The target is a SpoIIAA-like protein from Roseisolibacter.

Target sequence: MPISYRIDRPARLIRSTVEGTFTAAEMLSCVSTAVHEANEPGFNIISDHRLIGEPATRDQVELLVDHLTDLRRFVRDARWAVIVAKPASFGMMRMFSVLAERVPLTVRVFMDAAEAEAWARTGEECAAHV

Starting minibinder sequence: NEPVQKADPQLLRLLIRKLRKAKRKKREGKITPEEYEKAIEFPLQVFAAALQQAKERMKKRPPSTPEEKRLVREFLRLAEKVERLARER

Every structure and every effect on binding described here is a computed prediction, and none has been measured.

## Design 1: position 10

Q: Does p.Gln10Asp leave predicted binding intact?

A: Yes, and it improves it. Gln10, in the binder's first helix, rests against the target's His67. The shorter, negatively charged Asp instead hydrogen bonds to target His36, a pairing that may explain the gain. Binder Pro3 and Phe42 also pick up contacts with target Tyr5 and Ala24, respectively. This design becomes the incumbent, the best so far and the base for further substitutions.

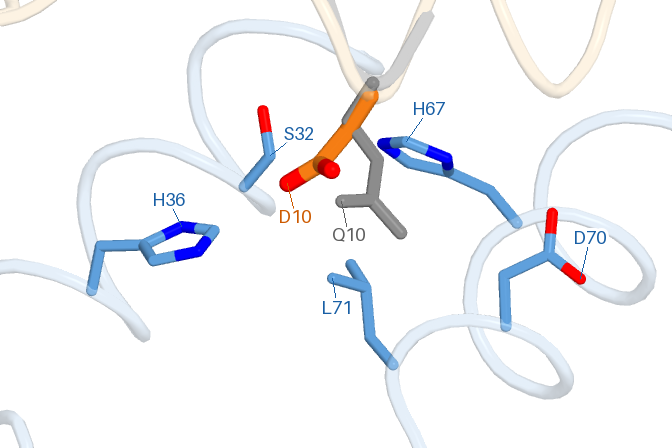
Position 10 in p.Gln10Asp, with the old side chain in gray, the new one in orange and target residues, including His36 and His67, in blue. Only one of the repeated predictions is pictured each time, with dashes for its possible hydrogen bonds; the text goes by what most predictions agree on, which may be fewer bonds.

## Design 2: position 50

Q: Is predicted binding better after p.Ala50Val, or not?

A: No, it's worse. Ala50, in the second helix, only grazes target Ala25, while Val packs against it. However, binder Asp8 loses its hydrogen bonds to target Ser29 and Ser32, and Pro3 leaves target Tyr5. The extra bulk may disturb how the first helix sits, despite a new hydrogen bond from binder Gln5 to Ser29. Ala50 stays.

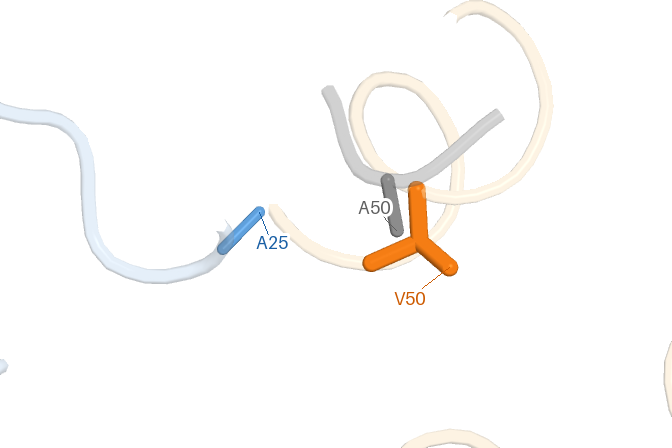
The p.Ala50Val substitution beside target Ala25.

## Design 3: position 53

Q: Is the p.Gln53Met variant expected to bind more or less avidly than the incumbent?

A: About equally avidly. Gln53, in the second helix, lies against target Glu26. The flexible, nonpolar Met touches both Glu26 and Ala25, but the wider contact brings no clear benefit. The incumbent stands.

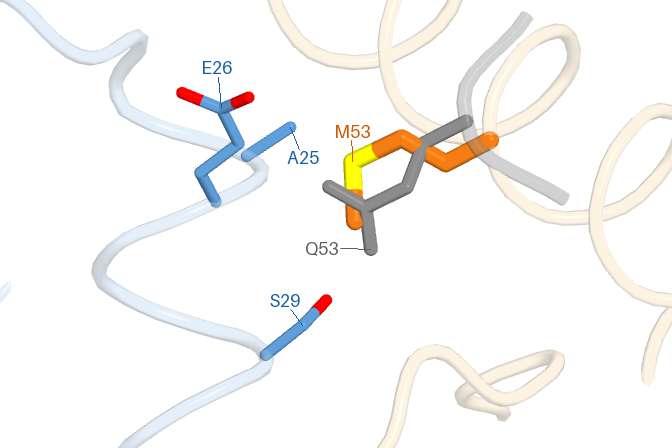
The p.Gln53Met substitution with target Ala25, Glu26 and Ser29.

## Design 4: position 5

Q: Is it correct to say that p.Gln5Arg outperforms the incumbent in predicted binding?

A: Incorrect; it underperforms by a wide margin. Gln5, early in the first helix, has no consistent contact in the incumbent. Arg reaches target Ser29 with a hydrogen bond, but the binder shifts, losing the Asp8 bonds to Ser29 and Ser32 and the Pro3 contact with Tyr5. Accommodating the long side chain apparently costs more than its bond returns.

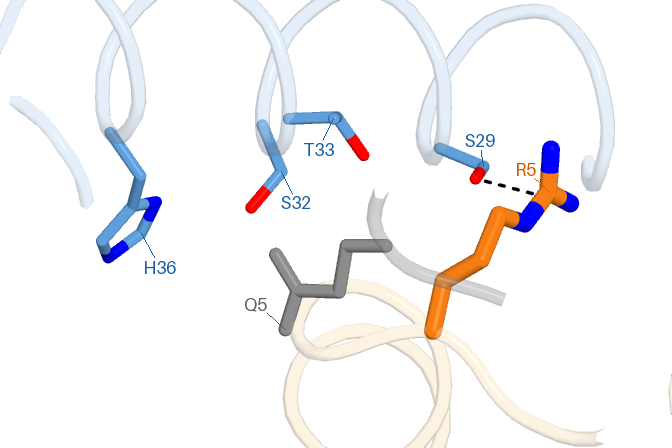
The p.Gln5Arg substitution with target Ser29, Ser32, Thr33 and His36.

## Design 5: position 11

Q: Does p.Leu11Gly leave modelled binding intact?

A: No, it severely impairs it. Leu11, in the first helix, packs against target Ala25 and Leu28. With Gly, the binder cannot be placed reliably. Gly removes the hydrophobic side chain and tends to destabilize helices, and either effect could be responsible.

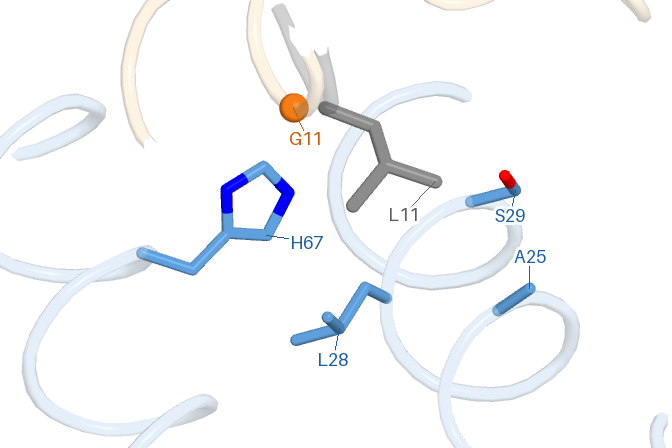
The p.Leu11Gly variant laid onto the earlier pose, near target Ala25 and Leu28.

## Design 6: positions 17 and 50

Q: Is computed binding better after p.Arg17Lys + p.Ala50Val, or not?

A: No, it's far worse. Lys17, in the first helix, keeps Arg's salt bridge to target Asp70, and Val50 here only brushes target Ala25, as Ala does. The binder's Asp8 and Pro3 contacts disappear, just as in design 2. The steeper drop hints that Lys adds a cost, but it is not tested alone. Neither substitution is kept.

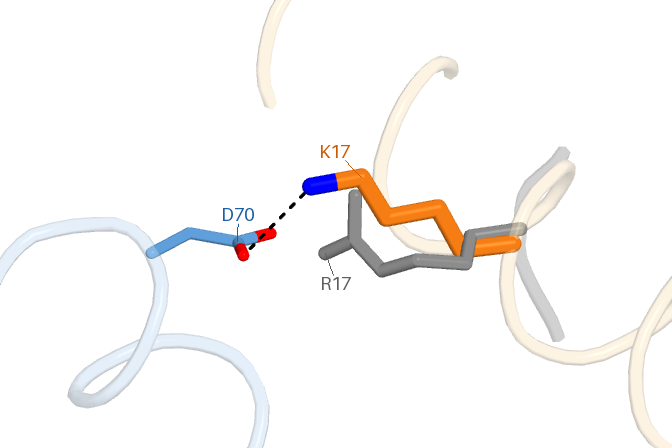
The p.Arg17Lys substitution opposite target Asp70.

## Design 7: positions 1 and 49

Q: Is p.Asn1Gln + p.Ala49Asn predicted to bind more or less avidly than the incumbent?

A: About equally avidly. Asn1, at the binder's tip, has no stable partner, and Gln only skims target Tyr5 and Arg6. In the second helix, Ala49 grazes target Ala25, whereas Asn packs against Thr23. These contacts seem peripheral, and the incumbent remains.

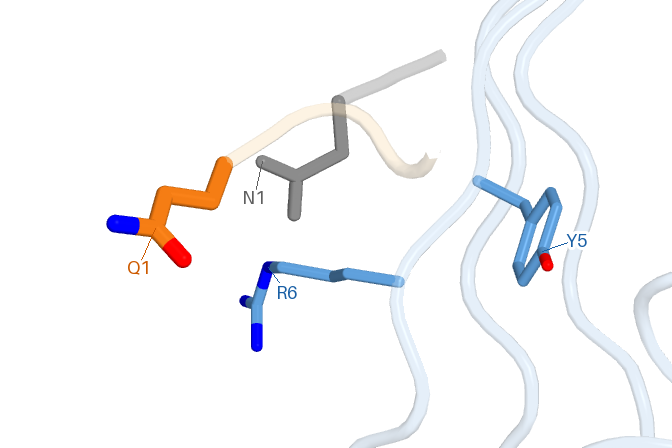
The p.Asn1Gln substitution near target Tyr5 and Arg6.

## Design 8: position 14

Q: Is it correct to say that p.Leu14Ile outperforms the incumbent in modelled binding?

A: Incorrect; it falls far short. Leu14, in the first helix, nestles against target Leu63, Asp66 and His67. Ile is the same size and also hydrophobic, yet yields no dependable binding position. It branches closer to the backbone, which suggests that this site is particular about shape.

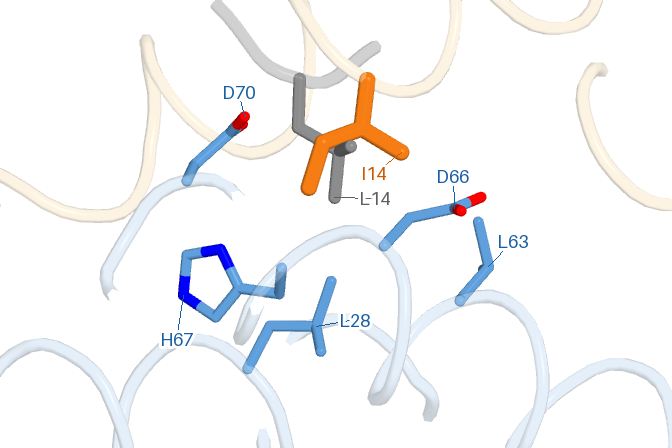
The p.Leu14Ile substitution with target Leu28, Leu63, Asp66 and His67.

## Design 9: position 18

Q: Does p.Lys18Tyr leave computed binding intact?

A: No, it greatly impairs it. Lys18, in the first helix, lies against target Leu63 and forms a salt bridge with Asp66. With Tyr, the binder adopts a different pose, in which the ring meets target Met95. Losing the positive charge, adding a bulky ring, or both probably undermine the original fit.

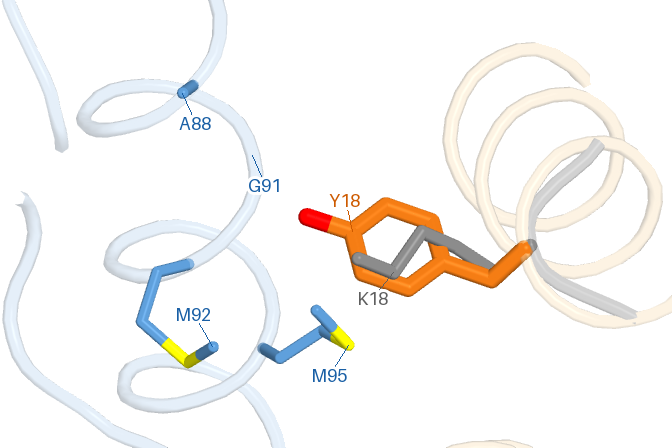
The p.Lys18Tyr substitution near target Met92 and Met95, with the old binder laid onto the variant's pose.

## Design 10: position 8

Q: Is predicted binding better after p.Asp8Phe, or not?

A: Better, yes, and by a lot. Asp8, in the first helix, hydrogen bonds to target Ser29 and Ser32, while Phe has no lasting target contact. The new contacts appear nearby: binder Pro3 moves from target Tyr5 to His36 and Glu37, and binder Val4 packs against target Thr33.

Replacing Asp may let the start of the helix settle more favorably, though the contacts do not show why. Its hydrogen bonds are evidently dispensable, so their loss alone may not explain designs 2, 4 and 6. The new incumbent carries p.Gln10Asp + p.Asp8Phe.

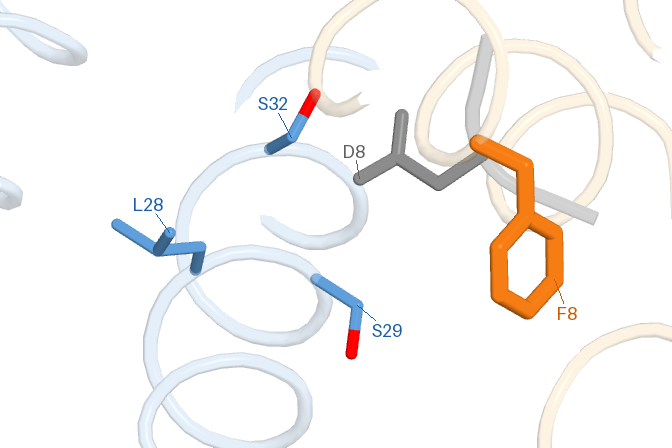
The p.Asp8Phe substitution with target Leu28, Ser29 and Ser32.

## Design 11: position 6

Q: Is the p.Lys6Phe variant expected to bind more or less avidly than the incumbent?

A: Much less avidly. Lys6, in the first helix, rests against target His36, whereas Phe finds no regular partner. Binder Arg17 also loses a hydrogen bond to the backbone of target Asp66. A flexible, polar side chain may suit this spot better than a rigid ring.

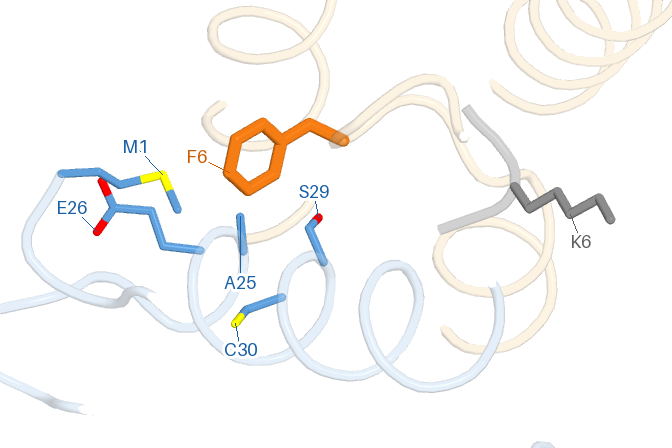
The p.Lys6Phe substitution with target Met1, Glu26 and Ser29, the old binder laid onto the variant's pose.

## Design 12: position 4

Q: Is it correct to say that p.Val4Pro outperforms the incumbent in computed binding?

A: Incorrect; it underperforms badly. Val4 packs against target Thr33, and Pro does not maintain that contact. Binder Glu2 touches Thr33 instead, while Pro3 loses target His36 and Glu37. A second consecutive proline restricts the backbone and probably reshapes the start of the helix, undoing the contacts gained in design 10.

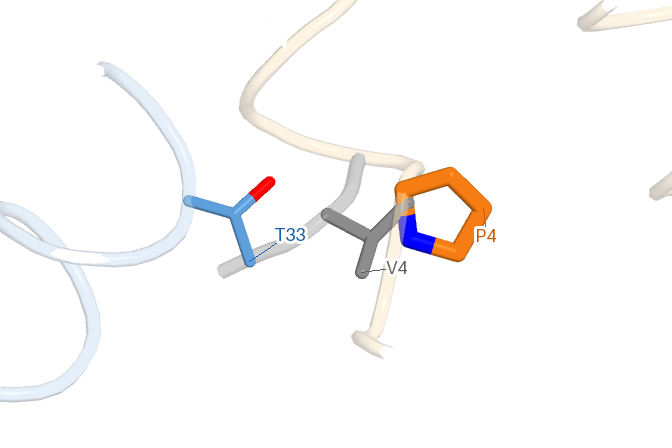
The p.Val4Pro substitution beside target Thr33.

## Design 13: positions 14 and 46

Q: Does p.Leu14Ile + p.Val46Thr leave predicted binding intact?

A: No, it impairs it heavily. Ile14 touches the same target residues as Leu here. In the second helix, however, Val46 packs against target Ala25 and Leu63, while the more polar Thr only grazes Ala24. The binder shifts and makes some new contacts, but Pro3 and Val4 lose theirs. Because Ile14 alone is very costly in design 8, the share due to Thr46 is unclear.

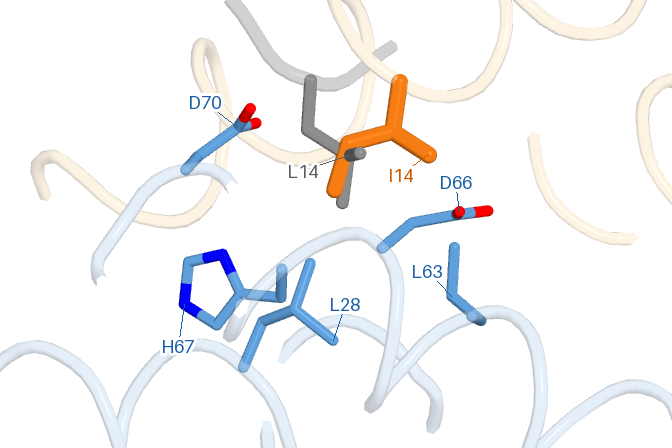
The p.Leu14Ile substitution from this pair, with target Leu63, Asp66 and His67.

## Design 14: positions 14 and 53

Q: Is modelled binding better after p.Leu14Asn + p.Gln53His, or not?

A: No, it's much worse. In the incumbent, Leu14 sits against target Leu63, Asp66 and His67, and Gln53 hydrogen bonds to target Ser29. The variant has no trustworthy pose, so its contacts cannot be read. Polar Asn in a sensitive hydrophobic position is a plausible cause, but the two substitutions cannot be separated.

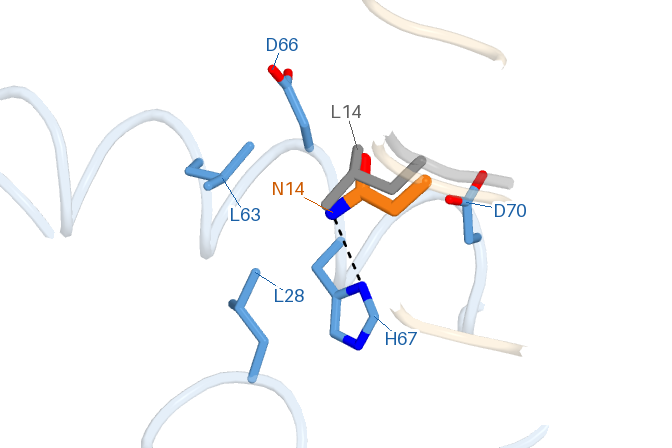
The p.Leu14Asn substitution with target Leu28, Leu63, Asp66 and His67.

## Design 15: position 10

Q: Is p.Asp10Ile predicted to bind more or less avidly than the incumbent?

A: Less avidly. Binder Asp10 now hydrogen bonds to both Ser32 and His36 of the target. Ile trades these bonds for packing against target His67 and Leu71, and binder Arg17 loses its bond to the Asp66 backbone. Both Gln and Ile lean toward His67 and trail Asp, suggesting that the bond to His36 is worth more.

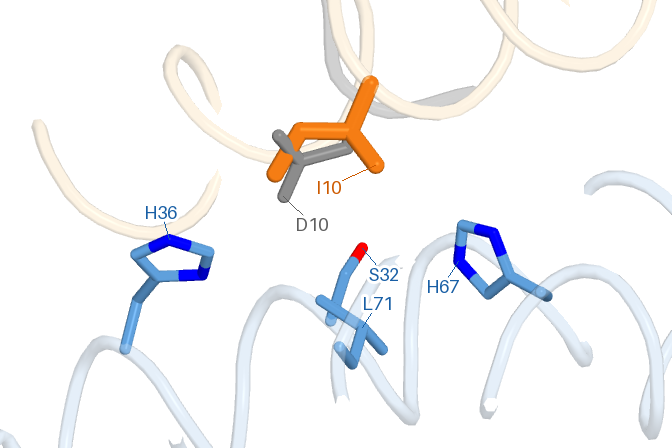
The p.Asp10Ile substitution with target Ser32, His36, His67 and Leu71.

## Design 16: position 42

Q: Is it correct to say that p.Phe42Val outperforms the incumbent in predicted binding?

A: Incorrect; it does far worse. Phe42, in the second helix, spans target Ala24, Asp59, Gln60 and Leu63. With Val, no convincing complex emerges. The small side chain probably cannot cover the surface that the aromatic ring does.

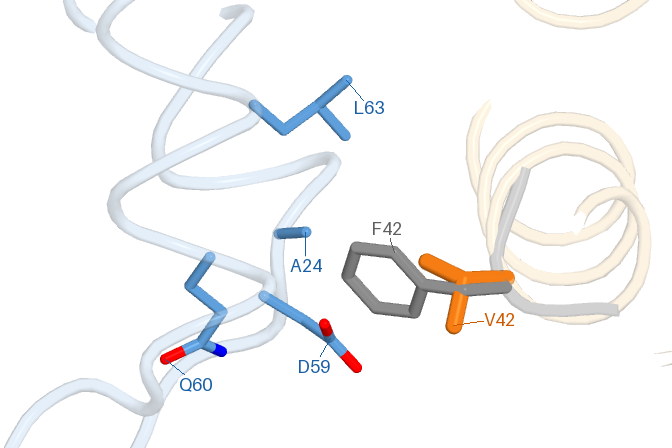
The p.Phe42Val variant laid onto the earlier pose, with target Ala24, Asp59, Gln60 and Leu63.

## Design 17: positions 11 and 53

Q: Does p.Leu11Val + p.Gln53Met leave computed binding intact?

A: Yes, and it improves it. Val11 keeps Leu's contact with target Leu28 but gives up Ala25. Met53 exchanges Gln's hydrogen bond to target Ser29 for packing against Ala25 and Glu26, and binder Leu14 now reaches Leu28 too. The pair may distribute hydrophobic contact more effectively. Met53 alone is neutral on an earlier incumbent and Val11 is never tested alone, so the credit is shared. Both are kept.

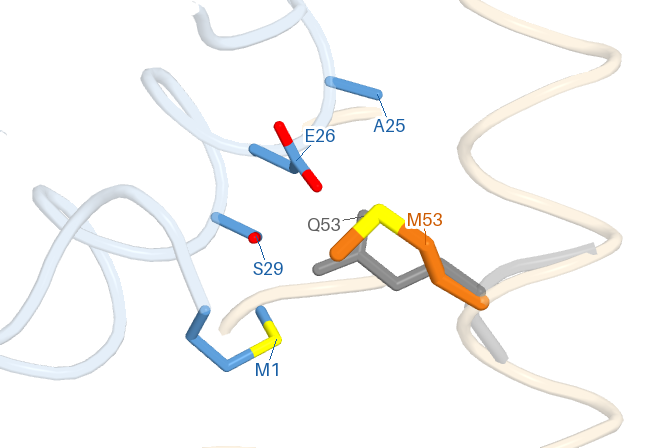
The p.Gln53Met substitution from this pair, with target Ala25, Glu26 and Ser29.

## What the target wants

Design 17 is the best overall, carrying p.Asp8Phe + p.Gln10Asp + p.Leu11Val + p.Gln53Met. Its interface is confidently modelled, and it is predicted to bind far better than the starting design.

Final sequence: NEPVQKAFPDVLRLLIRKLRKAKRKKREGKITPEEYEKAIEFPLQVFAAALQMAKERMKKRPPSTPEEKRLVREFLRLAEKVERLARER

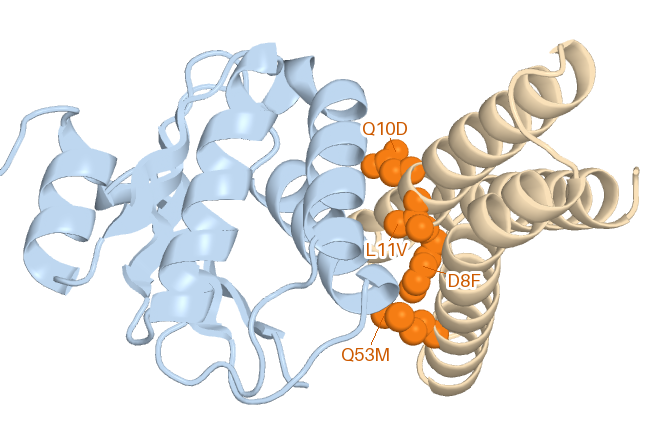
The final complex, with the target in pale blue, the binder in pale orange and the side chains that differ from the start as orange spheres.

The predictions favor a well-fitted hydrophobic center over target Ala24, Ala25, Leu28 and Leu63. On the binder, that means Leu at 14, a large aromatic at 42 and a nonpolar side chain at 11, with Val11 alongside Met53 the best combination seen. Val46 adds to this packing, and position 50 does better as Ala than as Val.

Around that center, they favor matched polar partners: binder Asp10 for target Ser32 and His36, and positive side chains at 17 and 18 for target Asp70 and Asp66. Binder Pro3, Val4 and Lys6 hold the start of the first helix against target Thr33, His36 and Glu37, with Phe preferred to Asp at position 8.

The predictions argue against Ile at 14, Gly at 11, Val at 42, Pro at 4, Arg at 5 and aromatic rings at 6 or 18. They also disfavor adding a local contact at the expense of the fit of the whole helix.